Editing a nanobody against a fungal ABM domain protein

The target is an ABM domain-containing protein from Roridomyces roridus, possibly just one domain of it: MVYVVIANMYANEGADIEQQLRTKLPELARGFLETEKGTLTWIPLQDTKDPRKWTIFERYENETSFAAHATEEIQAFLIPKIDVTKLELRFYNEL

The starting binder is a nanobody (VHH): QVQLVESGGGLVQAGDSLRLACAASGITFSLYRMGWFRQAPGKEREYIARIIVRDGKAYYADSVKGRYTISRDNAKNTAYLQMNSLKPEDTANYYCAAGYLLIDSPSESHFRYWGQGTQVTVSS

Residues are numbered sequentially along each chain, without an antibody numbering scheme. The site centres on the target's helices and loops from Glu63 to Leu87, beside strand residues Leu89 and Phe91. The binder's CDR1 loop meets Glu72, CDR2 touches Ile79, and CDR3 stretches across the site to Glu63.

All structures and binding effects here are computed, not measured. Each round edits the parent, the best design so far, and only improvements carry forward.

Problem: In round 1, what happens to predicted binding if we go with p.Thr28Asn?

Solution: It is roughly unchanged. In CDR1, Thr28 hydrogen-bonds to the target's Glu72 through both backbone and side chain. Asparagine keeps only the backbone bond, suggesting that the side-chain bond adds little.

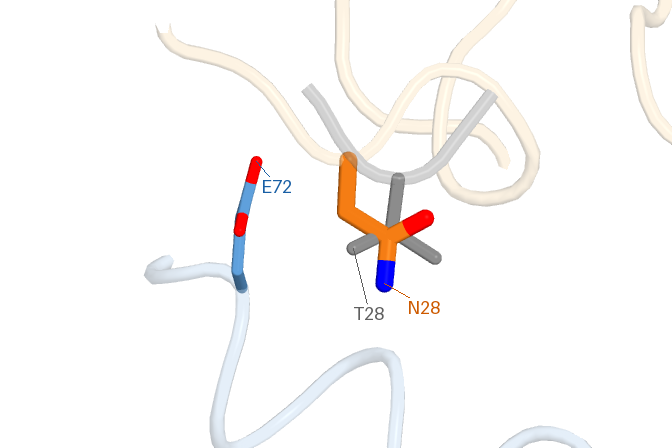
The p.Thr28Asn edit beside target Glu72, with the old side chain gray, the new one orange and target residues blue. Here and below, any dashes link polar atoms that lie close in one sampled model; the discussion ignores those that don't recur across predictions.

Problem: In round 2, what's the predicted binding outcome of p.Leu102Phe?

Solution: A reduction. In CDR3, Leu102 nestles among the target's Gln75, Leu78, Ile79, Val84 and Leu87, and its backbone hydrogen-bonds to Gln75. The variant has no reliable modelled pose, so a poor fit for the larger ring is only a guess.

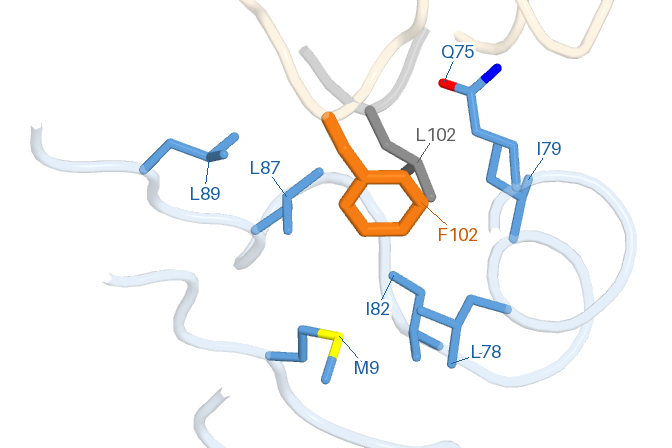
The p.Leu102Phe edit with target Gln75, Leu78, Ile79 and Leu87.

Problem: In round 3, does the p.Ser109Lys variant improve predicted binding?

Solution: No; it is neither better nor worse. Ser109 in CDR3 touches and hydrogen-bonds to the target's Glu63. Lysine keeps the contact and replaces the bond with a salt bridge, apparently an even trade.

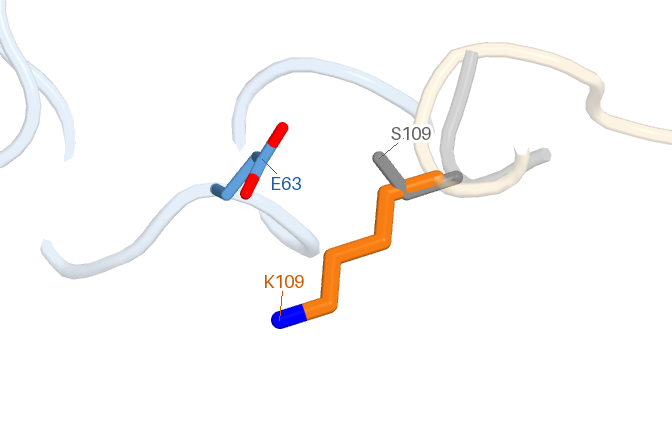
The p.Ser109Lys edit beside target Glu63.

Problem: In round 4, what does p.Leu101Tyr do to predicted binding?

Solution: It strengthens it, and this variant becomes the parent. Both side chains lie against the target's Ile79 and Val84, so the contacts alone do not explain the gain. A broad ring may cover this hydrophobic surface better.

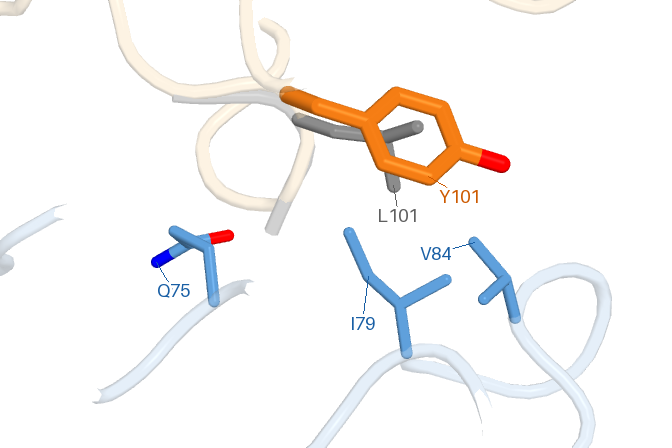
The p.Leu101Tyr edit with target Gln75, Ile79 and Val84.

Problem: In round 5, what happens to predicted binding with p.Arg54Leu?

Solution: It gets weaker. Arg54 in CDR2 rests against the target's Ile79. Leucine might seem a natural partner for isoleucine, but the variant cannot be placed with confidence, leaving the cause uncertain.

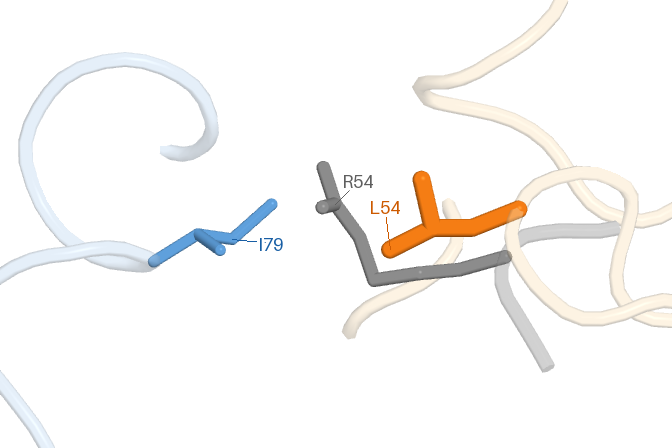
The p.Arg54Leu edit with target Ile79.

Problem: In round 6, what's the predicted outcome of p.Arg54Ile?

Solution: A large reduction, again without a trustworthy pose. Arginine's long, flexible chain may reach the target's Ile79 where shorter, branched side chains cannot.

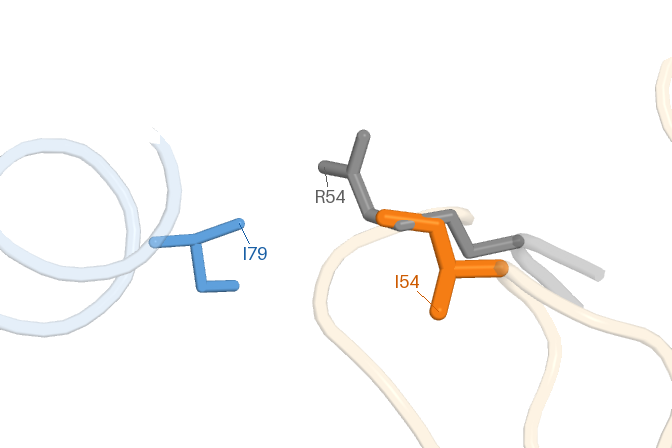
The p.Arg54Ile edit with target Ile79.

Problem: In round 7, does p.Leu102Phe improve predicted binding now that the parent carries Tyr101?

Solution: No, it is a regression. Phenylalanine keeps its hold on the target's Gln75 but leaves Leu78, Ile79, Val84 and Leu87 for Phe66, Ala67 and Thr71. The binder's Arg54 also loses Ile79, and its Tyr100 loses both packing and a hydrogen bond with Ala70. The ring seems to be accommodated only by shifting the binder.

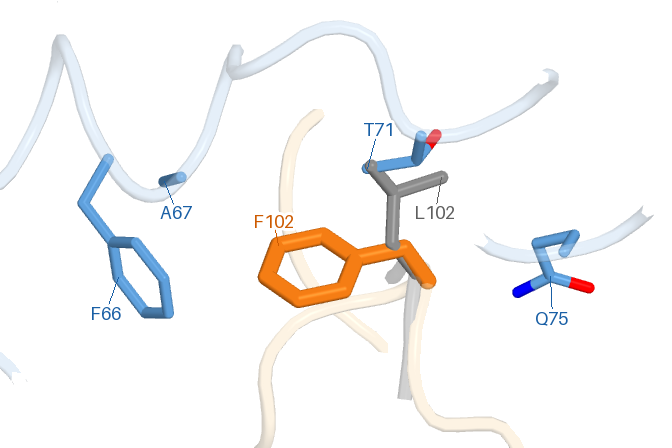
The p.Leu102Phe edit with target Phe66, Ala67, Thr71 and Gln75, the old binder laid onto the new pose.

Problem: In round 8, what does p.Ile27Phe do to predicted binding?

Solution: It weakens it. Either residue at this CDR1 position only grazes the target's Glu72, so the contacts offer no explanation. The ring might disturb the loop's shape.

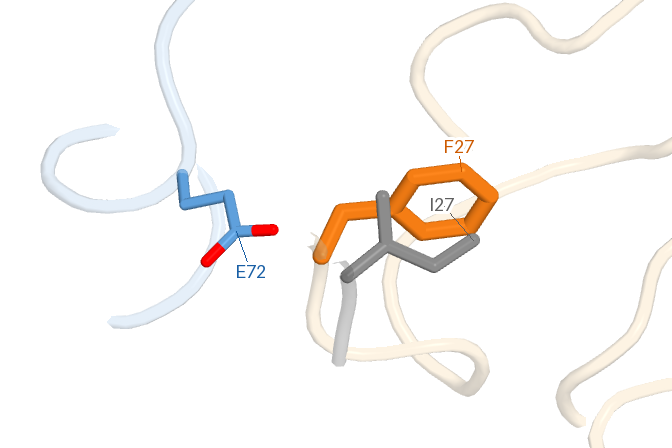
The p.Ile27Phe edit near target Glu72.

Problem: In round 9, what happens to predicted binding if we go with p.Ser107Arg?

Solution: It improves, giving a new parent. Ser107 in CDR3 hardly reaches the target's Glu63, whereas the long, positive arginine forms a salt bridge with it. The binder's Arg112 also gains contact with target Ala67. Unlike the lysine at 109, this charge adds an interaction without replacing one, which may be why it helps.

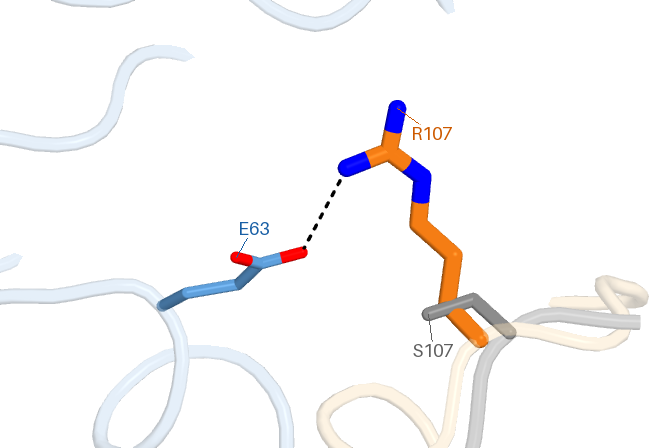
The p.Ser107Arg edit beside target Glu63.

Problem: In round 10, what's the predicted outcome of p.Arg54Leu in the parent carrying Arg107?

Solution: A reduction. Arginine touches the target's Ile79, while leucine makes no lasting contact with the target. This supports the idea that position 54 needs reach.

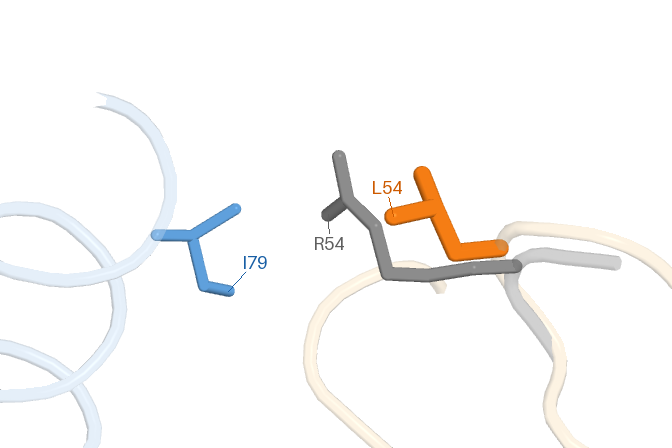
The p.Arg54Leu edit with target Ile79.

Problem: In round 11, does the p.Ile52Lys variant improve predicted binding?

Solution: Yes, and it becomes the parent. Neither residue at this CDR2 position touches the target consistently, and the binder's Leu102 even loses contact with target Val84. The contacts do not account for the gain, which may be indirect.

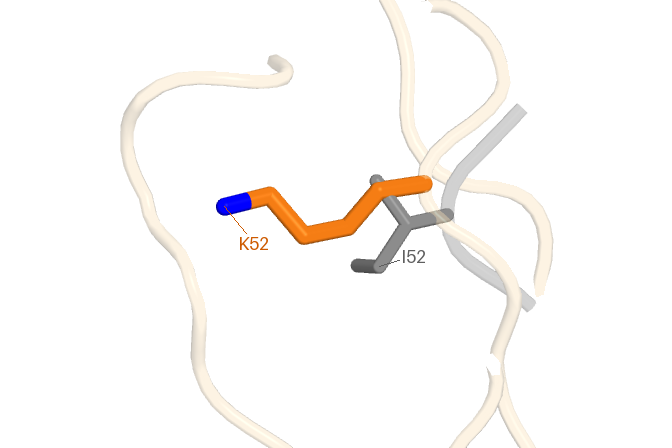
The p.Ile52Lys edit, with no target residue close enough to be drawn.

Problem: In round 12, what does p.His110Phe do to predicted binding?

Solution: It weakens it. In this parent, His110 in CDR3 sits against the target's Phe66 and Phe91 and hydrogen-bonds to Tyr3 and Glu63. Phenylalanine keeps the aromatic contacts and touches Glu63, but lacks the ring nitrogens for either bond. The binder's Arg112 also loses Ala67. This spot appears to suit a ring with polar atoms.

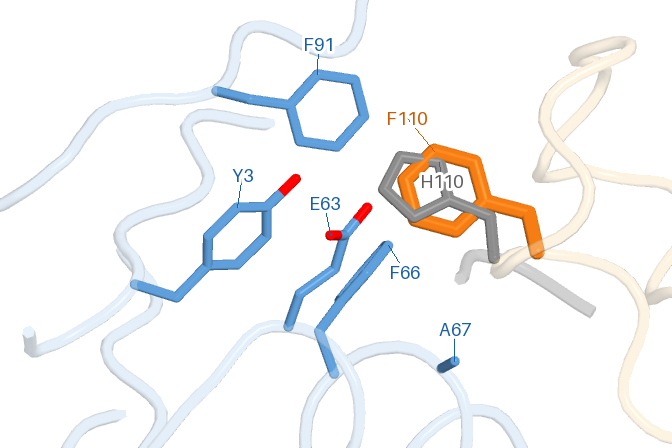
The p.His110Phe edit with target Tyr3, Glu63, Phe66 and Phe91.

Problem: In round 13, what happens to predicted binding with p.Tyr100Thr?

Solution: It gets much weaker. Tyr100 in CDR3 spans the target's Ala70, Thr71, Glu72 and Gln75 and hydrogen-bonds to the Ala70 backbone. Threonine still touches Ala70 and Gln75 but loses the rest. Its new hydrogen bond to Gln75, and the return of binder Leu102 to Val84, apparently cannot replace the ring's coverage.

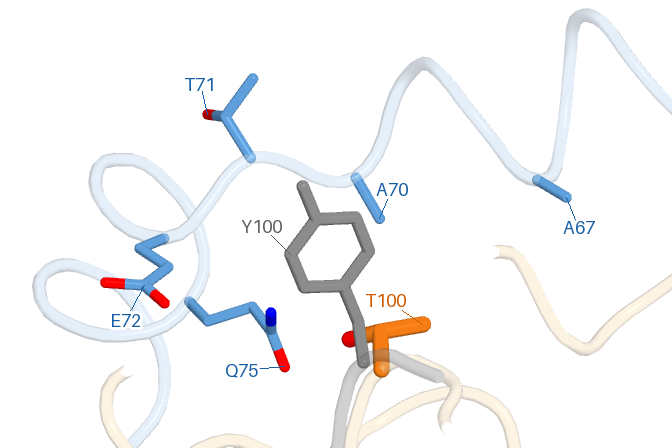
The p.Tyr100Thr edit with target Ala70, Thr71, Glu72 and Gln75.

Problem: In round 14, what's the predicted outcome of p.Leu102Phe in the parent carrying Lys52?

Solution: A large reduction. Phenylalanine keeps leucine's contacts with the target's Gln75, Leu78, Ile79 and Leu87, but its neighbours suffer. The binder's Tyr100 loses its packing and bond with Ala70, and Tyr101 loses Ile79, although Leu31 gains a backbone hydrogen bond to Gln75. The extra bulk probably pushes the loop out of place.

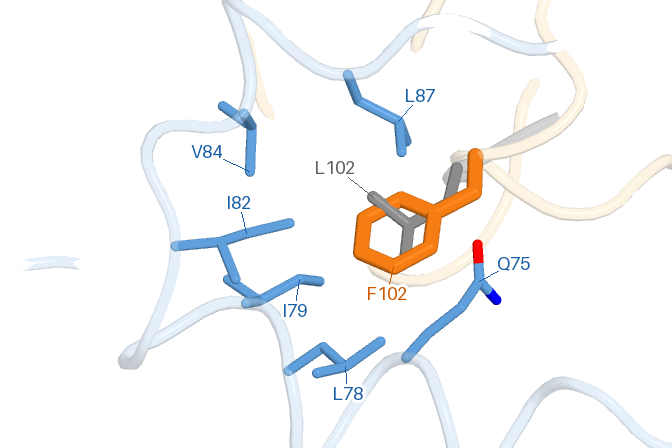
The p.Leu102Phe edit with target Gln75, Leu78, Ile79 and Leu87.

Problem: In round 15, does the p.Leu31Val variant improve predicted binding?

Solution: No, it is a regression. Leu31 in CDR1 lies along the target's Glu72, Gln75 and Ala76. Valine touches all three and Ile79 too, so lost partners are not the explanation. The shorter side chain may fit less snugly.

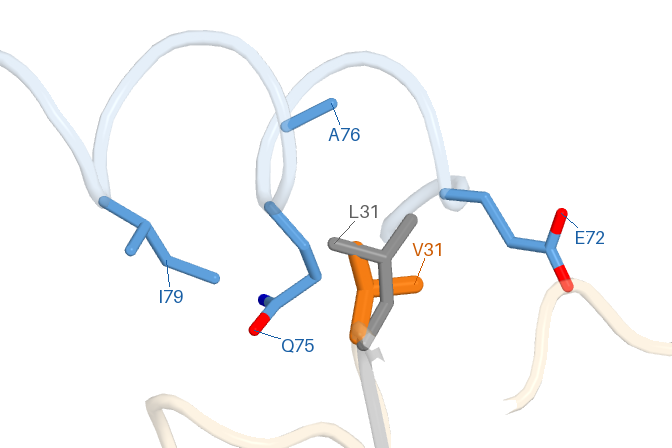
The p.Leu31Val edit with target Glu72, Gln75, Ala76 and Ile79.

Problem: In round 16, what does p.Leu102Glu do to predicted binding?

Solution: It weakens it greatly, and no dependable pose emerges. Leucine sits among the target's hydrophobic Leu78, Ile79 and Leu87, where burying a negative charge would likely be costly.

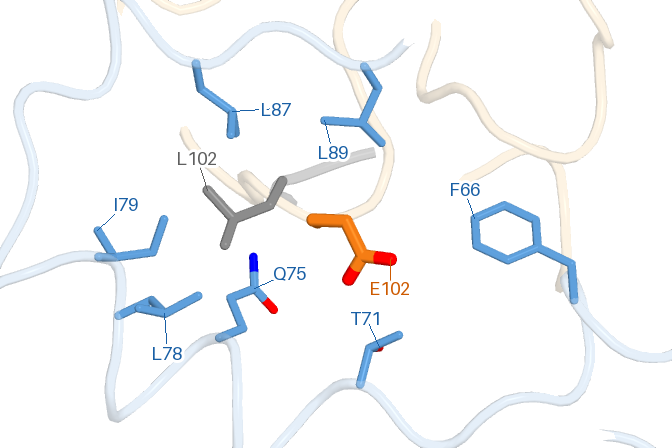
The p.Leu102Glu edit with target Gln75, Leu78, Ile79 and Leu87.

Problem: In round 17, what happens to predicted binding if we go with p.Tyr101Ile?

Solution: It gets weaker. In this parent, Tyr101 leans on the target's Ile79 and its backbone hydrogen-bonds to Gln75. Isoleucine keeps the packing but loses the bond, while the binder's Leu102 regains Val84. As with the original leucine, an aliphatic side chain seems to serve less well than the ring.

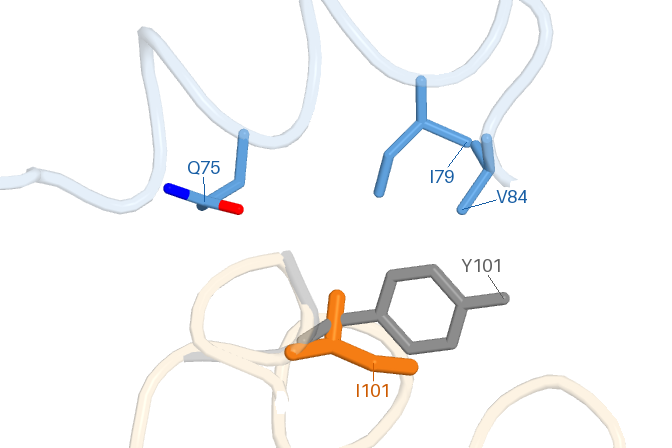
The p.Tyr101Ile edit with target Gln75, Ile79 and Val84.

Problem: In round 18, what's the predicted outcome of p.Tyr101Gly?

Solution: A large reduction. Glycine keeps the backbone bond to the target's Gln75 but has no side chain to cover Ile79. The bond alone appears insufficient, and glycine may also loosen the loop.

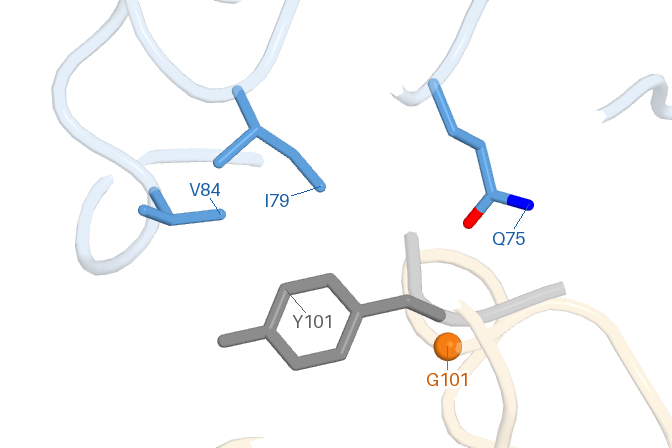
The p.Tyr101Gly edit with target Gln75, Ile79 and Val84.

The best design is p.Ile52Lys + p.Leu101Tyr + p.Ser107Arg. It has a confidently modelled interface and is predicted to bind far better than the start: QVQLVESGGGLVQAGDSLRLACAASGITFSLYRMGWFRQAPGKEREYIARIKVRDGKAYYADSVKGRYTISRDNAKNTAYLQMNSLKPEDTANYYCAAGYYLIDSPRESHFRYWGQGTQVTVSS

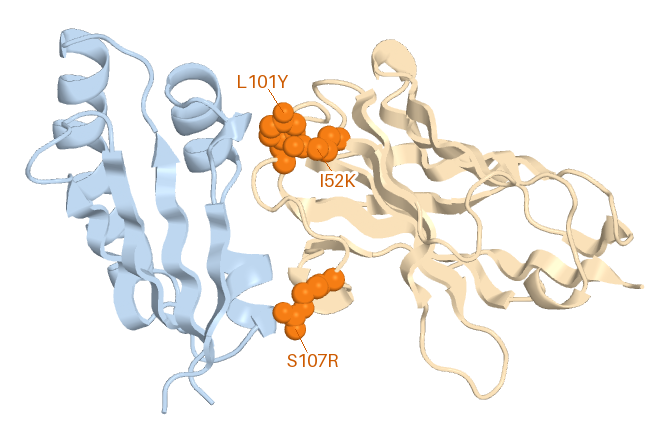
The final complex, target pale blue and binder pale orange, with side chains that differ from the start as orange spheres.

For this target, the predictions favor an interface carried mainly by CDR3. They favor tyrosine at binder position 100 across target residues 70 to 72, tyrosine at 101 over Ile79, and leucine at 102 among Leu78, Ile79 and Leu87, with all three engaging Gln75. Around the target's Glu63, they favor arginine at 107 for a salt bridge and histidine at 110 for both hydrogen bonds and aromatic packing. The binder's Ile103 touches Phe66 and Leu89, and Tyr32 bonds to Glu72, but neither is tested.

Outside CDR3, the predictions favor a long arginine at 54, leucine at 31, isoleucine at 27 and, for unclear reasons, lysine at 52. Asparagine at 28 and lysine at 109 are tolerated without gain. They weigh against extra bulk or negative charge at 102, smaller side chains at 100 and 101, shorter hydrophobic ones at 31 and 54, and phenylalanine at 27 or 110.